The target is a putative transcriptional regulator from Natrinema: MGNKWDPVVIYRLLEHGSLRFSDLRKSTSGISSKSLSKSLKTLEENHLIERTVVSERPHHVTYRLTDHGEAIEPVIRAMEDWGDEYLCSMIKETKRGQEPTERDP

The starting design is an 81-residue minibinder: SRRRVEEARAEMRRRFGKIRAQIPPRFFKGLDKIVQELENLLLGSLAAGMSEDSALKWFRSATDLAVNYASANVEIGKALQ

Folding the sequences together gives this model.
Amino acid sequence: MGNKWDPVVIYRLLEHGSLRFSDLRKSTSGISSKSLSKSLKTLEENHLIERTVVSERPHHVTYRLTDHGEAIEPVIRAMEDWGDEYLCSMIKETKRGQEPTERDP
Amino acid sequence: SRRRVEEARAEMRRRFGKIRAQIPPRFFKGLDKIVQELENLLLGSLAAGMSEDSALKWFRSATDLAVNYASANVEIGKALQ
């Protein structure tokens, strides 16, 4: 059971290689710690990322894509392309339906 | 076996078919591209010599990820209505 953040997390790791939880949180606007934790758990269980404990004091954990996670890139790009187009379109339609926009100009 | 591969592909297409039925036709091409890339992943891994068990496990994981992502976006779109 994944969530909408799973491909976003993968995309960040594709762009940046190895990242800490806080880095993923900061680079992913709007994600909660709970949602990020859920995505990381799902991706790890599916062998798409690996988690490395760098130290325990201070607690320092990083995440990176596995070879399987990197090979899935074309699927991830297709997912993001579709999702961006779909959601952008639905947001625009909702705004037109909810309030006549007289703002900009 | 070939039967197992065909069954996995058919199940993936069935799951995406349910999603396809819930969206306007203008979004079909992008969704169908996801399906195509999943097909490419499975067939490419088998052609590269990956065992059938490993290729199917990977394909099912990628499929689950993609279906859950697409379903989540459809639910968001419904909630925006």
């Amino acid at each position: 059971m994944g969530n909408k953040w799973d491909p976003v997390v993968i995309y960040r790791l594709l762009e940046h290689g190895s990242l800490r939880f806080s880095d993923l949180r900061k680079s992913t606007s709007g994600i909660s710690s709970k949602s990020l934790s859920k995505s990381l758990k799902t991706l790890e269980e599916n062998h798409l990322i690996e988690r490395t404990v760098v130290s325990e004091r201070p607690h320092h954990v990083t995440y990176r894509l596995t070879d399987h996670g990197e090979a899935i890139e074309p699927v991830i790009r297709a997912m993001e392309d579709w999702g961006d187009e779909y959601l952008c379109s639905m947001i625009k339609e909702t705004k037109r339906g909810q309030e006549p926009t007289e703002r900009d100009p | 076996s070939r039967r197992r591969v065909e069954e996995a592909r058919a199940e993936m297409r069935r799951r995406f078919g349910k999603i396809r039925a819930q969206i306007p036709p203008r979004f079909f091409k992008g969704l169908d591209k996801i399906v195509q890339e999943l097909e490419n992943l499975l067939l490419g891994s088998l052609a590269a010599g990956m065992s059938e068990d490993s290729a199917l496990k990977w394909f099912r994981s990628a499929t689950d990820l993609a279906v859950n992502y697409a379903s989540a976006n459809v639910e968001i779109g419904k909630a925006l209505q």

The site is largely helical. The binder's helices 2 and 3 cover a hydrophobic stretch of the target that includes I72, V75, M79 and W82, while a binder loop meets target W82, Y86, S89 and E93. All structures and binding outcomes here are computed, and none has been checked by experiment. Each round makes one swap in the baseline, the best design so far.

## Round 1: G30I

G30, in binder helix 2, only grazes target W82. Per the model, G30I probably leaves recognition of the target intact, and the baseline stays. Isoleucine reaches target D81, W82 and E85, but binder F27 loses its backbone hydrogen bond to W82, so gains and losses may cancel.

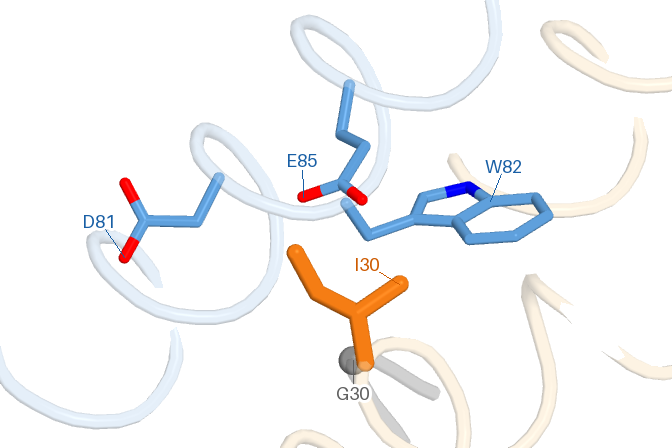
G30I beside target D81, W82 and E85, with the old side chain gray, the new one orange and target residues blue. Each close-up shows one of several predicted models, with close polar atoms joined by dashes; the discussion ignores those that don't recur across predictions.

## Round 2: V74L

V74, in binder helix 3, brushes target W82 and Y86. The bottom line on V74L is no predicted change in binding. Leucine only skims Y86, so its extra carbon probably buries little.

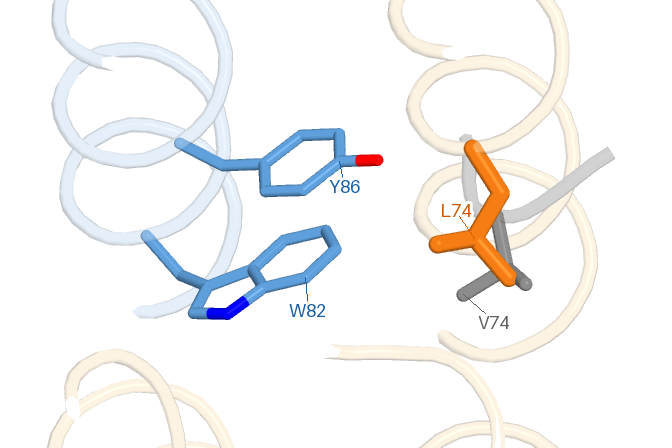
V74L beside target W82 and Y86.

## Round 3: R26Y

R26, in the binder loop, forms a hydrogen bond with target S89 and a salt bridge with E93. According to the prediction, R26Y binds much as the baseline does. Tyrosine gives up both links and scarcely meets target E85. Those links may be worth little because water competes for them.

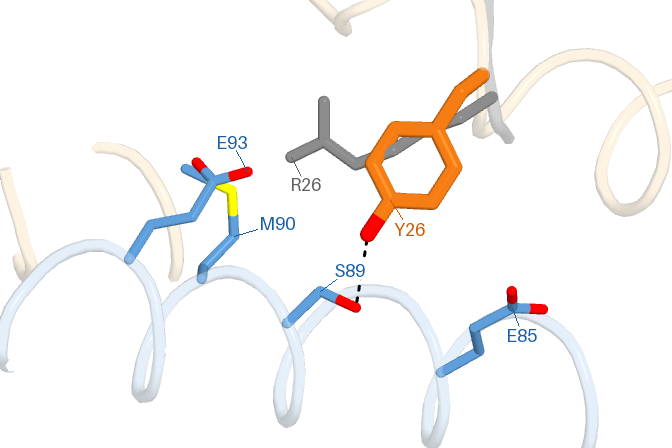
R26Y with target E85, S89, M90 and E93.

## Round 4: A62F

A62, in binder helix 3, rests against target I72. Modelled in the complex, A62F seems no different as a binder. The ring adds target L48, but binder S61 loses its hydrogen bond and packing with target N46, perhaps offsetting the gain.

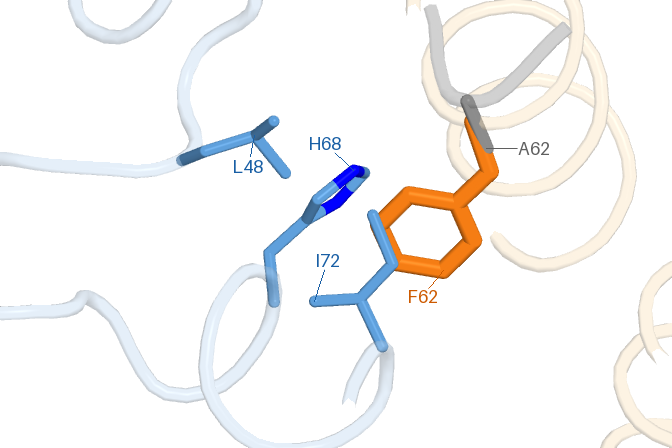
A62F near target L48, H68 and I72.

## Round 5: L80Q

L80, at the end of binder helix 3, lies against target M90 and I91 and makes a backbone hydrogen bond to T94. Per the model, L80Q probably preserves recognition. Glutamine keeps the backbone bond and drops the hydrophobic contacts, suggesting that they contribute little.

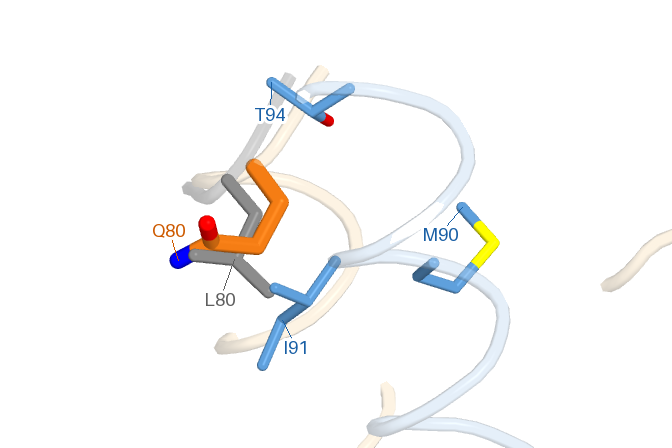
L80Q beside target M90, I91 and T94.

## Round 6: E37Y

E37, in binder helix 2, leans on target P74 and V75. The computed verdict on E37Y is that binding is unaffected. Tyrosine keeps both contacts and adds target A78. Either side chain can apparently cover this patch.

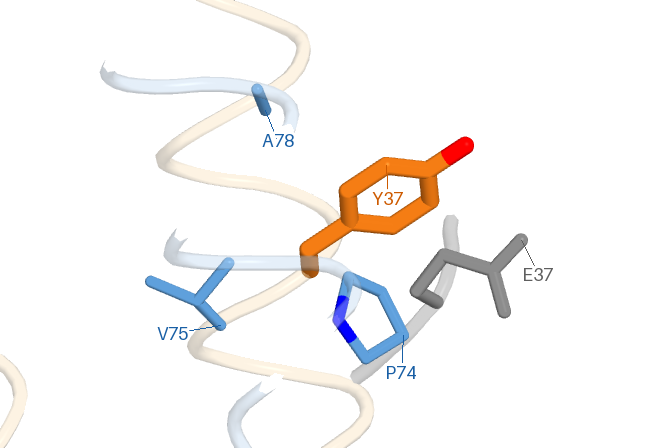
E37Y with target P74, V75 and A78.

## Round 7: L31P

L31, early in binder helix 2, touches target W82. The prediction has L31P binding on a par with the baseline, still the starting design. Proline also meets W82, though binder R26 loses its hydrogen bond to target S89. Helices tolerate proline best near their start, which may apply here.

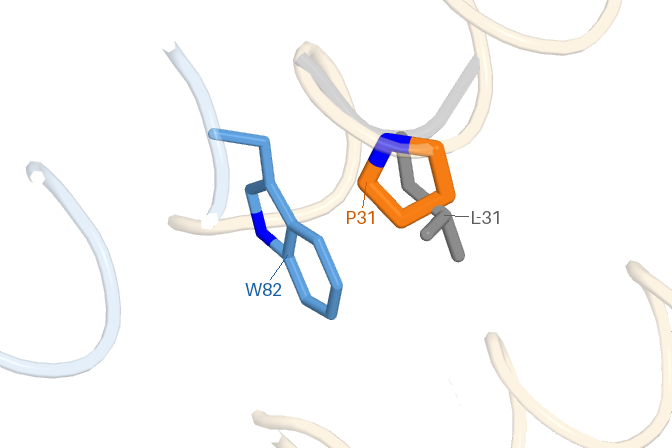
L31P next to target W82.

## Round 8: F27V

F27, in the binder loop, spreads across target E85, Y86, S89 and M90, with a backbone hydrogen bond to W82. In the modelled complex, F27V appears to be a stronger binder, and it becomes the baseline.

Valine retains the backbone bond and the contacts with E85 and Y86. Target Y86 also gains packing from binder P24 and a hydrogen bond with the backbone of binder V74. The smaller side chain may let the binder settle around that tyrosine, so a swap's neighbours deserve a look too.

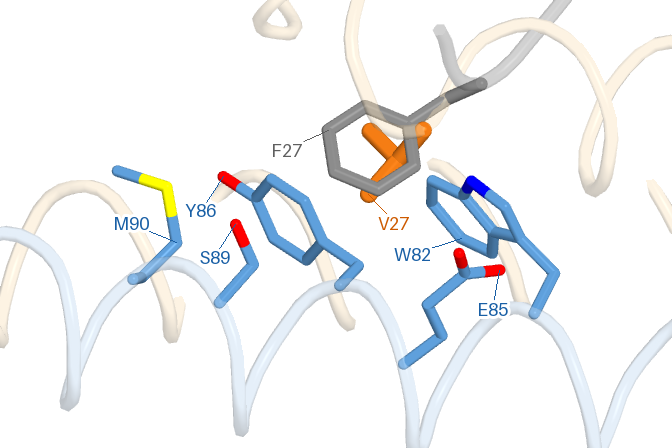
F27V among target W82, E85, Y86, S89 and M90.

## Round 9: W58L

W58, in binder helix 3, contacts target H68, A71 and I72 and hydrogen-bonds to the H68 backbone. Per the model, W58L probably leaves recognition as it is, so tryptophan stays. Leucine keeps only the packing against H68, which suggests the large ring adds little in this arrangement.

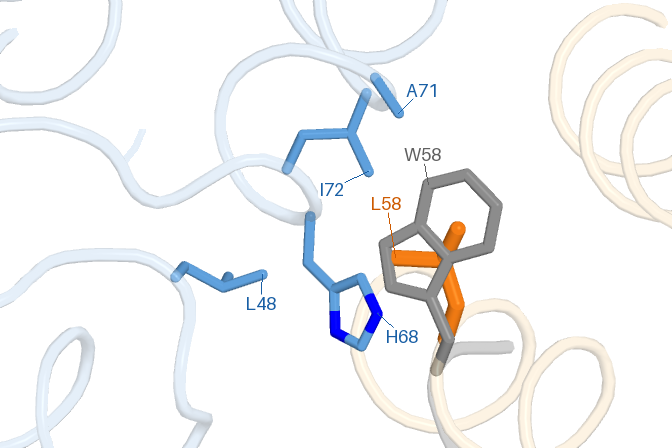
W58L near target L48, H68, A71 and I72.

## Round 10: K57Y

K57, in binder helix 3, makes only glancing contact with target H47. The bottom line on K57Y is greatly improved predicted binding, and it joins F27V in the baseline.

Tyrosine nestles against target T42, L43, N46 and L48 and hydrogen-bonds to D6. The binder's pose shifts, and its S54 gains a hydrogen bond to target N46. The likely reason for the gain is that a rigid ring fills a partly hydrophobic patch that the flexible, charged lysine left unused.

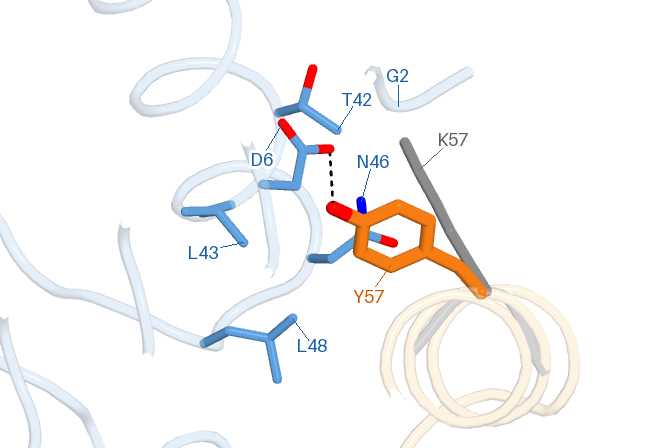
K57Y, with the old binder laid onto the new pose, among target G2, D6, T42, L43, N46 and L48.

## Round 11: W58F

Binder W58 now sits against target I10, L48, G69 and I72, still bonded to the H68 backbone. According to the prediction, W58F binds better than the baseline, and it is carried forward.

Phenylalanine keeps the same packing partners without the hydrogen bond, and binder S61 picks up target P7. A smaller ring may fit this hydrophobic pocket more comfortably. Leucine was tried before K57Y changed these surroundings, so the two swaps are not directly comparable.

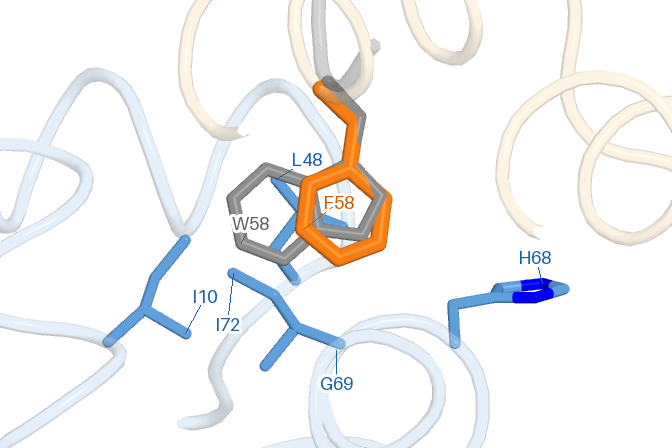
W58F among target I10, L48, H68, G69 and I72.

## Round 12: R26Q

Binder R26 still holds its polar links to target S89 and E93. Modelled with the target, R26Q seems neither a stronger nor a weaker binder. Glutamine loses both and just brushes target E85, again suggesting that they are dispensable.

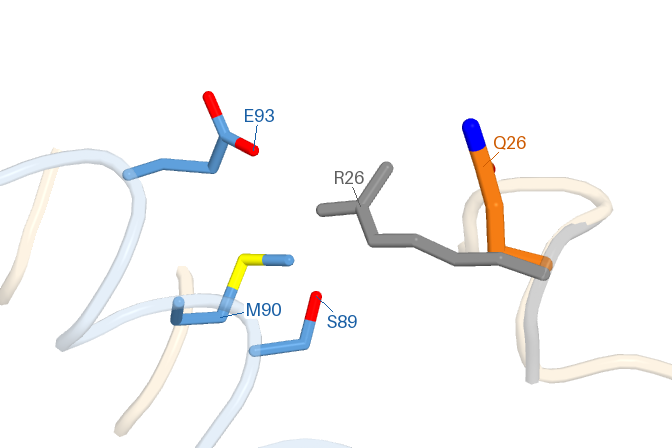
R26Q beside target S89, M90 and E93.

## Round 13: R26H

The same binder arginine, paired with target S89 and E93, now becomes histidine. Per the model, R26H probably leaves recognition intact. Histidine rests on S89 and hydrogen-bonds to it, without the salt bridge. Positive charge appears unnecessary here.

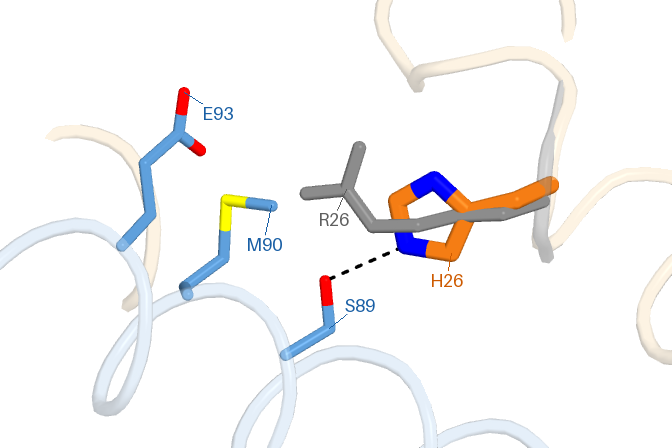
R26H beside target S89, M90 and E93.

## Round 14: Y57F

Binder Y57 contacts target D6, T42, L43, N46 and L48, with a hydrogen bond to D6. The computed verdict on Y57F is unchanged binding, so tyrosine stays. Phenylalanine loses the hydrogen bond and keeps all the packing. Since only the hydroxyl is removed, the ring is the likely source of the gain in round 10.

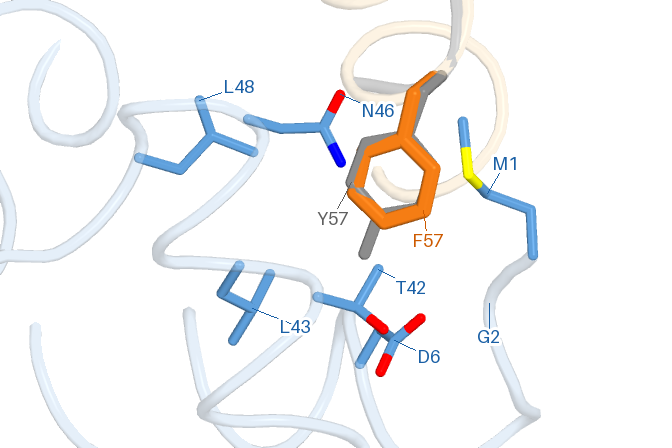
Y57F among target D6, T42, L43, N46 and L48.

## Round 15: V74Y

Binder V74 now hydrogen-bonds through its backbone to target Y86. The prediction puts V74Y level with the baseline for binding. Tyrosine keeps that bond and adds packing against Y86. The contacts do not explain why this brings no benefit.

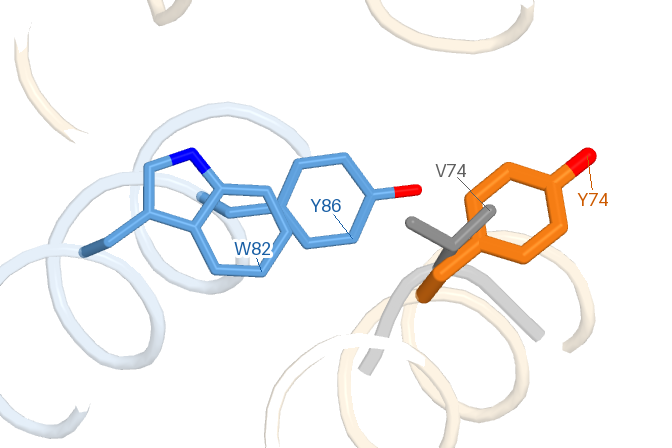
V74Y beside target W82 and Y86.

## Round 16: I34L

I34, in binder helix 2, covers target A78, M79 and W82. In the modelled complex, I34L seems an equivalent binder. Leucine trades W82 for target V75, plausibly an even exchange of hydrophobic contact.

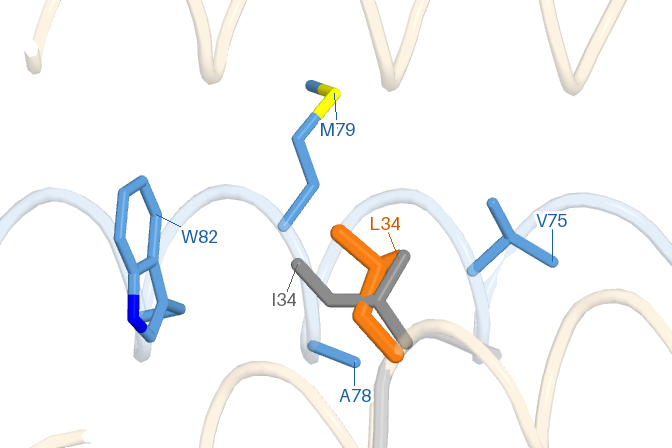
I34L with target V75, A78, M79 and W82.

## What this target wants

The best design carries F27V+K57Y+W58F. Its interface is modelled with confidence, and it is predicted to bind far better than the starting design.

Its sequence is: SRRRVEEARAEMRRRFGKIRAQIPPRVFKGLDKIVQELENLLLGSLAAGMSEDSALYFFRSATDLAVNYASANVEIGKALQ

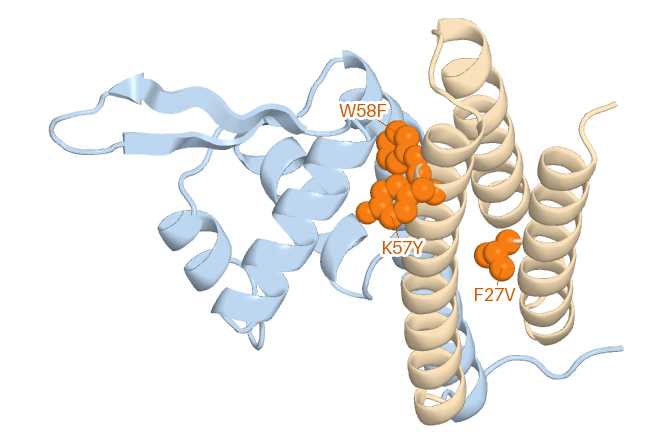
The final complex, with the target pale blue, the binder pale orange and the F27V+K57Y+W58F side chains as orange spheres.

Above all, the predictions favor an aromatic ring at binder position 57, against target T42, L43, N46 and L48. Tyrosine and phenylalanine serve about equally. With Y57 in place, they prefer phenylalanine at 58, facing target I10, L48, G69 and I72. In the loop, they favor a compact valine at 27, beside target E85 and Y86. Between these sites, binder L31, I34, L38, L41, L65 and Y69 keep a largely hydrophobic face on the stretch around target V75, M79 and W82.

By the same predictions, the choices to avoid are lysine at binder position 57, phenylalanine at 27 and, once Y57 is present, tryptophan at 58. The larger side chains tried at 30, 37, 62 and 74 bring no expected gain in binding, while the salt bridge at 26 and the leucine at 80 appear optional. In these models, how well a side chain fits seems to matter more than its bulk or any single polar link.